Antibody Fv variants against a bacterial GST N-terminal domain-containing protein

The binder, an antibody Fv, covered a surface of loops and adjoining helices on a bacterial GST N-terminal domain-containing protein. This surface mixed exposed backbone and nonpolar side chains with both acidic and basic groups. All structures and binding outcomes reported here came from computation, not experiment.

Target sequence: MDLKLYYKETCPFCKKVLRFIEKKGIKDVELVDIKADEANEKYLIEKGGMDQVPCLFIDEKPMYESMDIIKFLDEKFQ

Starting design: VH: QVQLVQSGAEVKKPGASVKVSCKASGYTFTHYAMHWVRQAPGQGLEWMGYIAPKLGKTKYNEKFRGKATMTSDTSASTAYMELSSLRSDDTAVYYCARSDSNTIIFYYWGQGTTVTVSS VL: DIVMTQSPSTLSASVGDRVTITCKASQDIGTLLAWYQQKPGKAPKLLISDASTLQSGVPSRFSGSGSGTEFTLTISSLQPDDFATYFCQQYYSHSTTFGQGTKLEIK

Structure prediction before any mutation:
């Protein structure tokens, strides 16, 4: 299972997800900063469907909403 | 400069439907969700949901699920909201609004569309 | 849903007055609160984000403060253009909600 979290440093919803990942010691999620490379933001728009963060890609399928992302990760990485 | 221009006022009878439009300009329409917010006469603001035009993703406030249907036409840079089975308590001003990528703060608003439902 | 409660519902004041409007959240929302101004027949206008960050073009007599569950909007010296209805909004949740509004009237 390939997990990539698209995020931005200034996004408060992203910070909720990142804090959860750190608190639970989850290491199998790749963190993708959309401001570090414009290709990341382009992928987010094309495959996620809008220029909005956070977005978790699960085997290249987008999941928005920080609380849904947290629920998924909590269930996956008990 | 971002501009959202909505369709004109509507007067409808109970049981009818209405479709409100919101034409966007000044930004790339497919990059941002379009939100809808309602304001009943003399009342506050209620967030109704959004459509993300690129892939057609929608999210609804549960209060309006089944009442509102949000669509878009990317070739016309236009979002739509249809209200079905209208009742008198659907009488309100309906706004389209756009946020940025970080938050759900509405920097840009349409002028509002008044929908009046009366016998 | 996070309930936002504003007080007062109506405030009568004179030009030059200092006025304060309060917004209370039903849970801790950090600083994820915005303030809007709405004049009759017009769309709301964003004034303040992040509880205290003034938006570009908004007069400096407007200020916001607070965190957690209690927030205030202050107008330091009321001007004729400031008579309007003011709304707070929490954006801590993706199911964003607004306060019921405070109508600021000329005395």
């Amino acid at each position: 299972m390939d997990l990539k979290l698209y995020y931005k440093e200034t996004c408060p919803f992203c910070k909720k997800v990142l804090r959860f990942i750190e608190k639970k010691g989850i290491k199998d999620v790749e963190l993708v900063d959309i401001k570090a490379d414009e290709a990341n933001e382009k992928y987010l728009i094309e495959k996620g469907g809008m220029d909005q963060v956070p977005c978790l890609f699960i085997d290249e399928k987008p999941m928005y909403e920080s609380m849904d992302i947290i629920k998924f990760l909590d269930e996956k990485f008990q | 400069q971002v501009q959202l221009v909505q369709s004109g006022a509507e007067v409808k009878k109970p049981g009818a439907s209405v479709k409100v439009s919101c034409k966007a300009s000044g930004y790339t329409f497919t990059h941002y969700a379009m939100h809808w917010v309602r304001q009943a006469p003399g009342q506050g603001l209620e967030w109704m949901g959004y459509i993300a035009p690129k892939l057609g993703k929608t999210k609804y406030n549960e209060k309006f699920r089944g009442k509102a249907t949000m669509t878009s036409d990317t070739s016309a840079s236009t979002a739509y909201m249809e209200l079905s089975s209208l009742r008198s308590d659907d009488t309100a001003v309906y706004y389209c609004a756009r946020s940025d990528s970080n938050t759900i703060i509405f920097y840009y608003w349409g002028q509002g569309t008044t929908v009046t439902v009366s016998s | 849903d996070i309930v936002m409660t504003q007080s007062p519902s109506t405030l009568s004041a004179s030009v030059g007055d200092r006025v304060t409007i309060t917004c209370k959240a039903s849970q801790d929302i950090g600083t994820l609160l915005a303030w809007y101004q709405q004049k009759p027949g017009k769309a709301p206008k964003l004034l303040i984000s992040d509880a205290s960050t003034l938006q570009s073009g908004v007069p400096s007599r407007f200020s916001g403060s607070g965190s957690g569950t209690e927030f205030t909007l202050t107008i330091s010296s009321l001007q004729p253009d400031d008579f309007a209805t003011y709304f707070c909004q929490q954006y801590y949740s993706h199911s964003t909600t607004f306060g019921q509004g405070t109508k600021l009237e000329i005395k």

Binder residues are marked HC (heavy chain) or LC (light chain) and numbered sequentially along each chain; unmarked residues belong to the target. At the start, the first and second HC binding loops lay against the stretch from Ile45 to Asp51. The third reached Lys8, Thr10, Pro12 and Phe13 and paired with the backbone of Val53, while the LC met Pro12, Phe13, Lys16, Glu65 and Ser66. Each step was made on, and compared with, the incumbent, the best design to that point.

Step 1. HC asparagine 102, which lay against Lys8 and hydrogen-bonded to Lys8 and Thr10, was changed to glutamate. Predicted engagement of the target intensified, and the variant became the incumbent. HC Glu102 kept the bond to Thr10, formed a salt bridge with Lys8 and lay along Lys8, Thr10 and Cys11. Its greater reach probably fitted this loop better, with possible help from the charge.

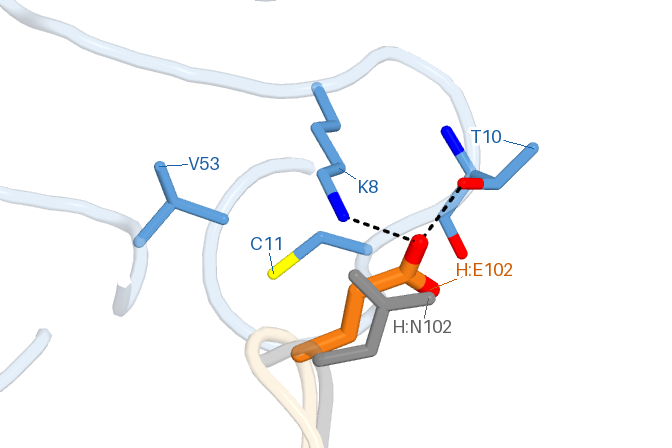
HC asparagine 102 (gray) to glutamate (orange), with target residues Lys8, Thr10, Cys11 and Val53 in blue. Dashes in these pictures mark polar contacts in a single prediction; only those that persist from model to model count as bonds in the text.

Step 2. The swap was HC alanine 33 to lysine, at a first-loop position that only grazed Met50. It greatly weakened the modelled interaction and was dropped. No reliable bound arrangement emerged, so contacts could not explain the loss. A long, charged side chain may simply have found no room beside the methionine.

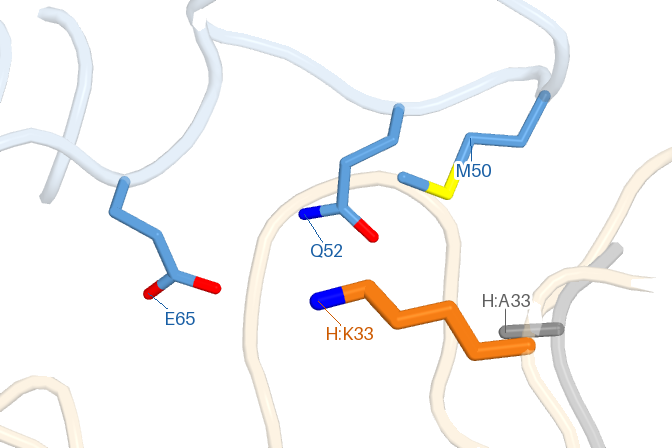
HC alanine 33 to lysine, with target Met50, Gln52 and Glu65.

Step 3. HC tyrosine 50, a second-loop residue resting on Met50, was changed to histidine. After this swap, predicted affinity was far lower, and the tyrosine stayed. HC His50 hardly reached Met50, and LC His94 lost its hydrogen bond to the Ser66 backbone, although LC Leu32 gained contact with Phe13. The smaller, more polar ring was probably a poor cover for the nonpolar methionine.

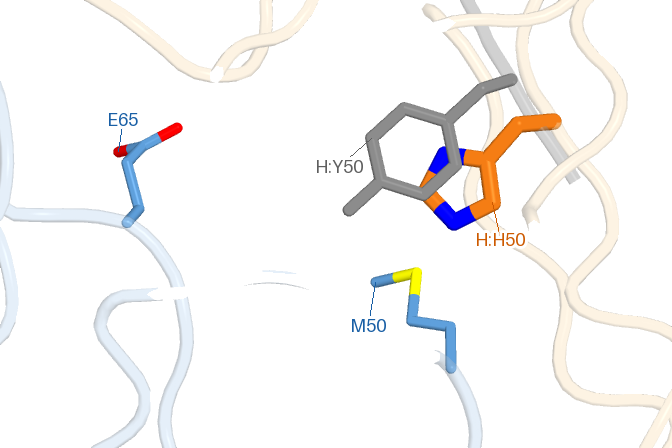
HC tyrosine 50 to histidine, with target Met50 and Glu65.

Step 4. LC histidine 94 to glutamate replaced a third-loop residue that touched Phe13 and Glu65 and hydrogen-bonded to the Ser66 backbone. The computed verdict was a large gain, and the swap was carried forward. LC Glu94 preserved those contacts, settled against Ser66 and also bonded to its side chain, while HC Lys54 gained contact with Ile45. Ser66 lay at the start of a helix, where backbone amides and a serine hydroxyl can suit a carboxylate. That fit apparently outweighed the like charge of nearby Glu65.

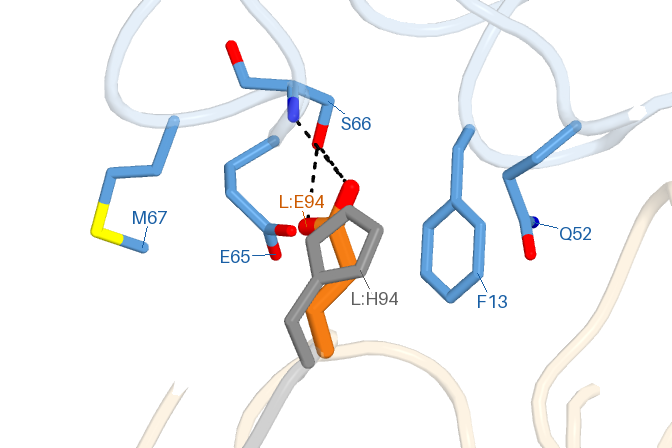
LC histidine 94 to glutamate, with target Phe13, Glu65, Ser66 and Met67.

Step 5. HC isoleucine 104, which leaned on Phe13 from the third loop, was changed to arginine. This binder was predicted to bind more strongly than the incumbent and replaced it. HC Arg104 still touched Phe13 and added a salt bridge to Glu65, the likely source of the gain. Elsewhere, HC Lys59 paired with Asp68, HC Lys57 lost contact with Tyr64, and HC Glu102 exchanged its Lys8 salt bridge for a hydrogen bond to the Cys11 backbone.

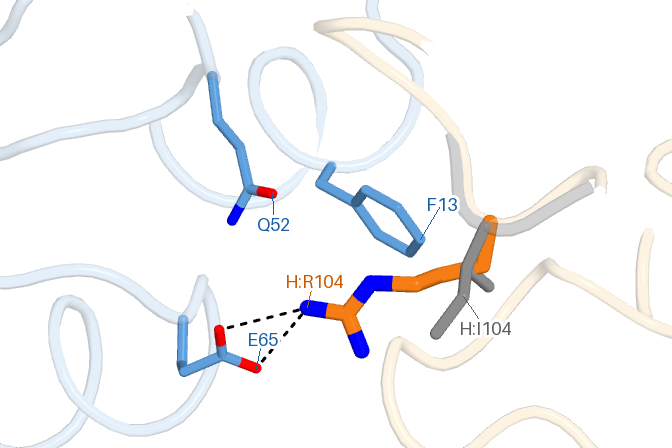
HC isoleucine 104 to arginine, with target Phe13, Gln52 and Glu65.

Step 6. HC arginine 104 to lysine altered the residue that now spanned Phe13 and Glu65. Modelled engagement waned, so the arginine was kept. HC Lys104 made the salt bridge but no longer lay against Phe13. Positive charge alone therefore seemed insufficient, and the broad, flat end of arginine probably fitted the site better.

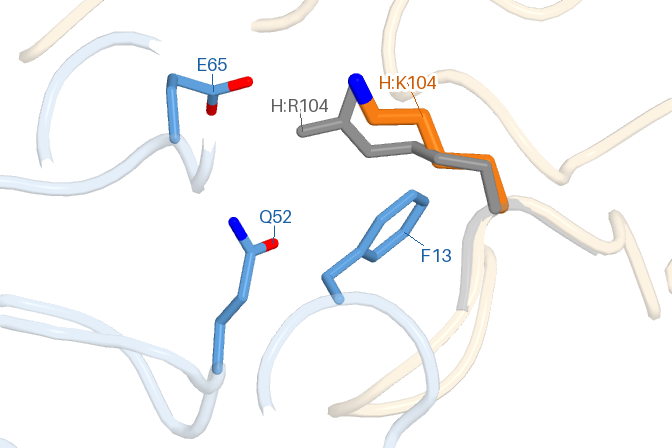
HC arginine 104 to lysine, with target Phe13, Gln52 and Glu65.

Step 7. HC glutamate 102 to aspartate was combined with HC arginine 104 to leucine. The glutamate had touched and hydrogen-bonded to Thr10 and Cys11, and the arginine had engaged Phe13 and Glu65. Together the swaps weakened the predicted interaction, and neither was kept. HC Asp102 touched Lys8 and Cys11 and bonded to Thr10, HC Leu104 touched only Phe13, and HC Lys57 gained contact with Met50 and Tyr64. Losing the Glu65 salt bridge was a plausible cause, but the shorter acid could also have contributed.

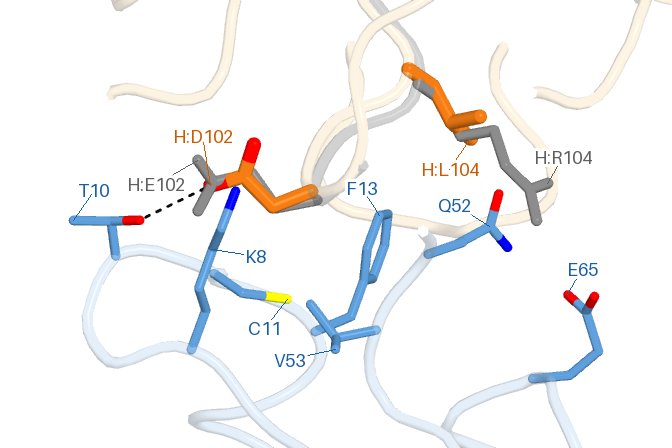
HC glutamate 102 to aspartate and HC arginine 104 to leucine, with target Lys8, Thr10, Cys11, Phe13 and Glu65.

Step 8. HC histidine 31, which rested on Ile45 and made a backbone-to-backbone hydrogen bond with Asp51, was changed to asparagine. Afterwards, computed affinity was about the same, and the incumbent stood. HC Asn31 reproduced these contacts, probably because a backbone bond asks little of the side chain.

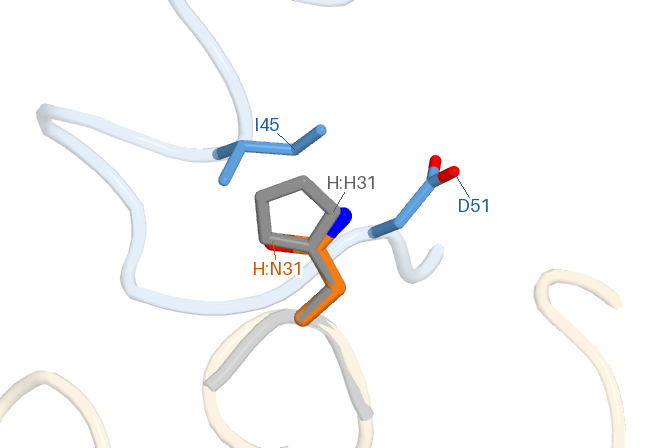
HC histidine 31 to asparagine, with target Ile45 and Asp51.

Step 9. HC lysine 57 to isoleucine was paired with LC serine 93 to tryptophan. The lysine had no consistent contact by this stage, and the serine only brushed Phe13 and Lys16. The predicted verdict was a gain, and both swaps entered the incumbent. LC Trp93 lay against Lys16 and Met67, whereas HC Ile57 merely skimmed Gly48, Pro62 and Tyr64. HC Leu55 gained contact with Gly48, and HC Glu102 recovered its Lys8 salt bridge in place of the Cys11 backbone bond. Burial of nonpolar surface by the large ring was a likely explanation, although neither swap was tested alone.

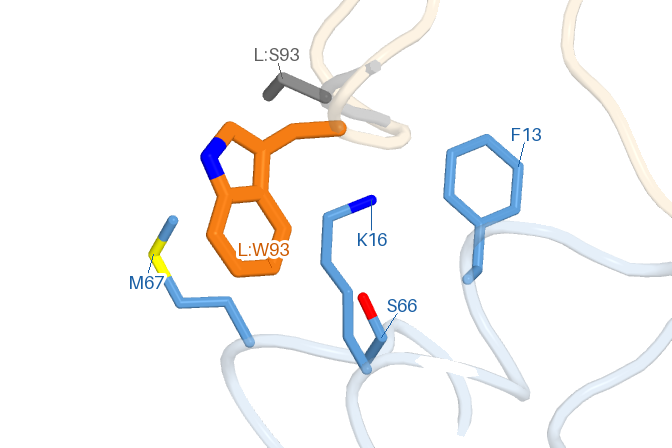
LC serine 93 to tryptophan, with target Phe13, Lys16, Ser66 and Met67.

Step 10. The swaps were LC tryptophan 93 to methionine and LC glutamate 94 to histidine. The tryptophan had covered Lys16 and Met67, and the glutamate had bonded to Ser66 beside Phe13 and Glu65. This binder was expected to bind far more weakly than the incumbent and was set aside. LC Met93 kept only Met67, and LC His94 touched Glu65 and Met67 without bonding to Ser66. Step 4 suggested that removing the glutamate was costly, but the share due to each swap was unresolved.

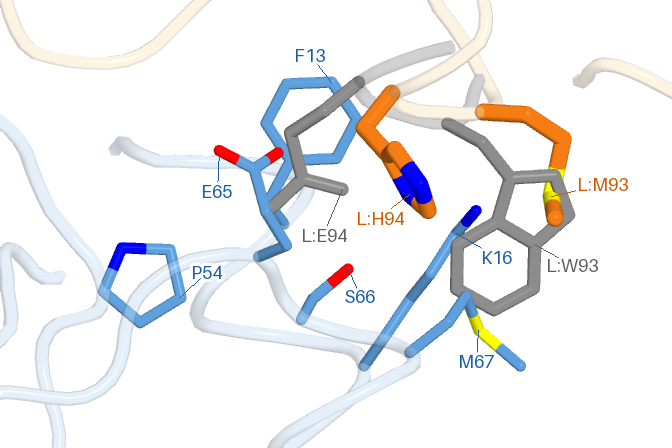
LC tryptophan 93 to methionine and LC glutamate 94 to histidine, with target Phe13, Lys16, Glu65, Ser66 and Met67.

Step 11. HC leucine 55, lying over Gly48 and Gly49 from the second loop, was changed to asparagine. Predicted engagement persisted essentially unchanged, and the leucine remained. HC Asn55 stayed against Gly49 and hydrogen-bonded to the Gly48 backbone. Glycines leave their backbone accessible, so a polar bond may have offset the lost nonpolar contact.

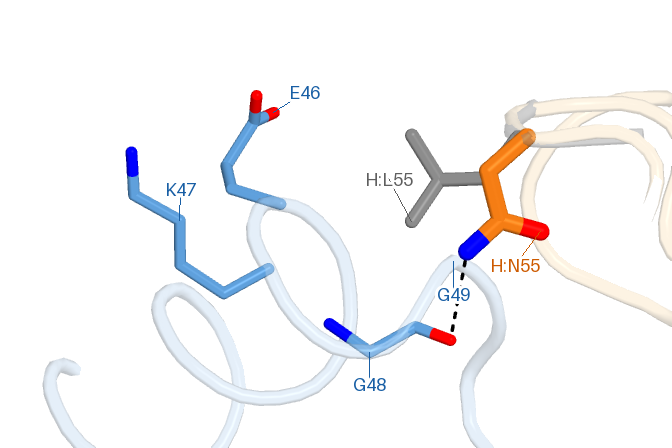
HC leucine 55 to asparagine, with target Glu46, Lys47, Gly48 and Gly49.

Step 12. LC tryptophan 93 to tyrosine exchanged the ring covering Lys16 and Met67. The swap left the modelled interaction much as it was and was not adopted. LC Tyr93 reached the same residues, suggesting that either aromatic ring could span these long, flexible side chains.

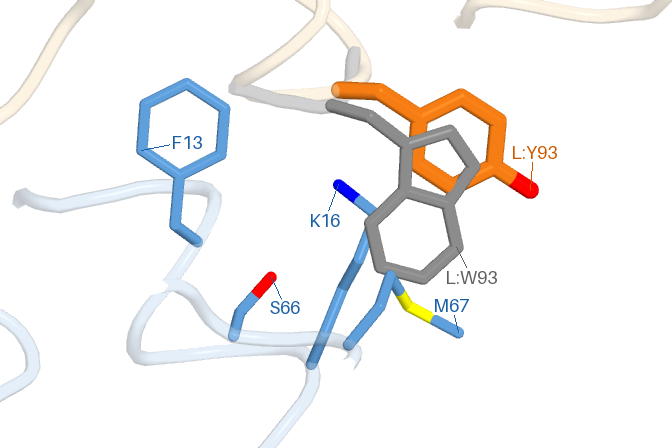
LC tryptophan 93 to tyrosine, with target Phe13, Lys16, Ser66 and Met67.

Step 13. HC histidine 31, still against Ile45 and bonded to the Asp51 backbone, was changed to glutamate. After the swap, predicted affinity was roughly the same, and the histidine was retained. HC Glu31 made the same contacts, so the position appeared to tolerate a negative charge even near Asp51.

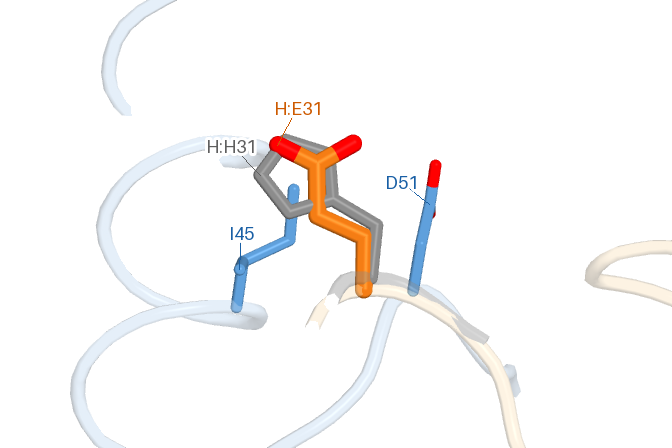
HC histidine 31 to glutamate, with target Ile45 and Asp51.

Step 14. HC leucine 55 to histidine again altered the side chain over Gly48 and Gly49. The computed verdict was neutral, leaving the incumbent in place. HC His55 touched Gly49 and hydrogen-bonded to the backbone of Glu46. As with asparagine, a bond to exposed backbone seemed to compensate for reduced packing.

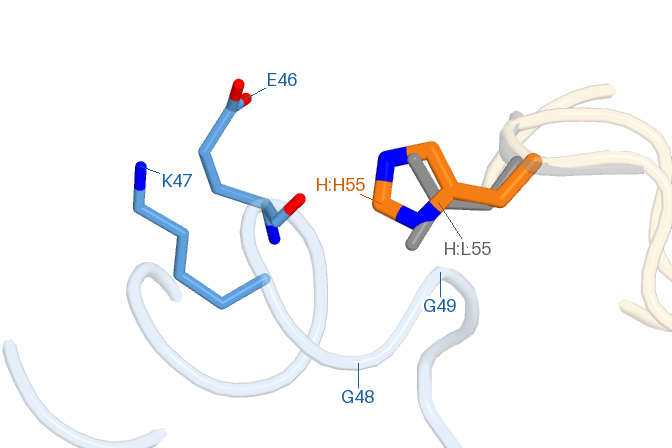
HC leucine 55 to histidine, with target Glu46, Lys47, Gly48 and Gly49.

Step 15. HC tyrosine 50 to leucine was combined with HC glutamate 102 to tryptophan. The tyrosine had covered Met50 and by now also hydrogen-bonded to Glu65, while the glutamate had engaged Lys8, Thr10 and Cys11. This binder was predicted to bind far more weakly than the incumbent and was discarded. HC Leu50 made no lasting contact, and HC Trp102 touched Lys8 and Cys11 without the salt bridge or the Thr10 bond. HC Ser101 lost its bond to Lys8 and gained one to the Asp51 backbone. Both swaps may have hurt, and step 3 supported a role for the missing tyrosine.

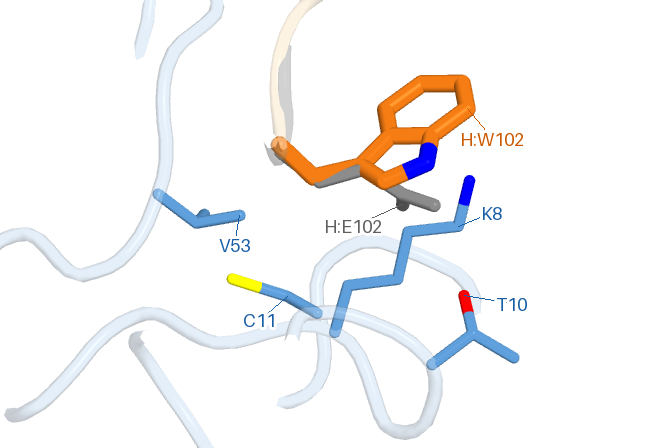
HC glutamate 102 to tryptophan, with target Lys8, Thr10, Cys11 and Val53.

Step 16. HC serine 101 to histidine accompanied LC glutamate 94 to asparagine. The serine had touched Asp51 and bonded to Lys8 and the Val53 backbone, and the glutamate had held Ser66 beside Phe13 and Glu65. Predicted engagement waned sharply, and neither swap was kept. HC His101 retained the Val53 bond but hydrogen-bonded to Asp51 instead of Lys8, and HC Glu102 no longer lay against Thr10. LC Asn94 kept the Ser66 hydrogen bonds with less packing there. Crowding in the HC loop or loss of the LC charge may have been responsible, but the largely preserved contacts did not explain so large a drop.

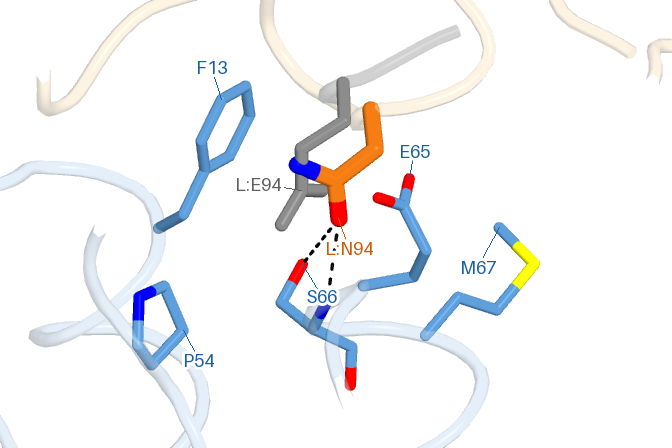
LC glutamate 94 to asparagine, with target Phe13, Glu65, Ser66 and Met67.

Step 17. HC histidine 31 to tyrosine was paired with HC glutamate 102 to histidine. The former position had contacted Ile45 and Asp51, and the latter Lys8, Thr10 and Cys11. The pair left the predicted interaction about level, and the incumbent stayed. HC Tyr31 preserved its predecessor's contacts, while HC His102 lay along Lys8, Thr10 and Cys11 without a salt bridge or hydrogen bond. Fit along this loop may thus have mattered more than charge, unless the tyrosine masked a loss.

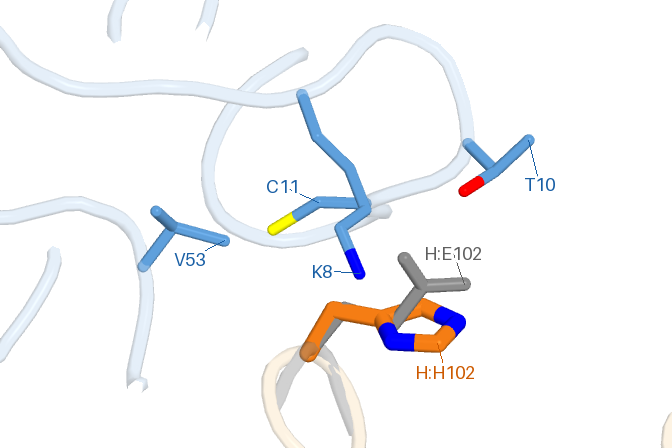
HC glutamate 102 to histidine, with target Lys8, Thr10, Cys11 and Val53.

The best design overall was the incumbent from step 9, which ranked far above the start and had a confidently predicted interface. It carried HC lysine 57 to isoleucine, HC asparagine 102 to glutamate, HC isoleucine 104 to arginine, LC serine 93 to tryptophan and LC histidine 94 to glutamate.

Final design: VH: QVQLVQSGAEVKKPGASVKVSCKASGYTFTHYAMHWVRQAPGQGLEWMGYIAPKLGITKYNEKFRGKATMTSDTSASTAYMELSSLRSDDTAVYYCARSDSETRIFYYWGQGTTVTVSS VL: DIVMTQSPSTLSASVGDRVTITCKASQDIGTLLAWYQQKPGKAPKLLISDASTLQSGVPSRFSGSGSGTEFTLTISSLQPDDFATYFCQQYYWESTTFGQGTKLEIK

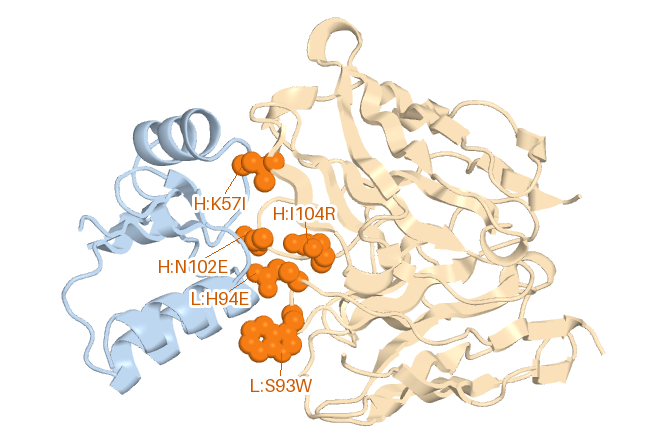
The whole final complex, with the target in pale blue, the binder in pale orange and side chains that differ from the start as orange spheres.

The predictions favored a binder that met Glu65 and Ser66 with well-matched polar groups. Glutamate at LC 94, bonded to the backbone and side chain of Ser66, gave the clearest gain. Arginine at HC 104, paired with Glu65, was preferred to isoleucine or lysine, although its Phe13 contact did not persist in the final model. Met50 was best covered by tyrosine at HC 50. At HC 102, the models favored a side chain able to lie along Lys8, Thr10 and Cys11, as glutamate did and, in a paired swap, histidine. Tryptophan and tyrosine served about equally at LC 93, over Lys16 and Met67.

HC 31 and HC 55, where the contacts largely involved target backbone, tolerated every replacement tried. The predictions argued against lysine in place of the small HC Ala33, a smaller residue at HC 50, and histidine at LC 94. Less certainly, because the swaps came in pairs, they also favored keeping serine at HC 101 and avoiding asparagine at LC 94 and aspartate or tryptophan at HC 102.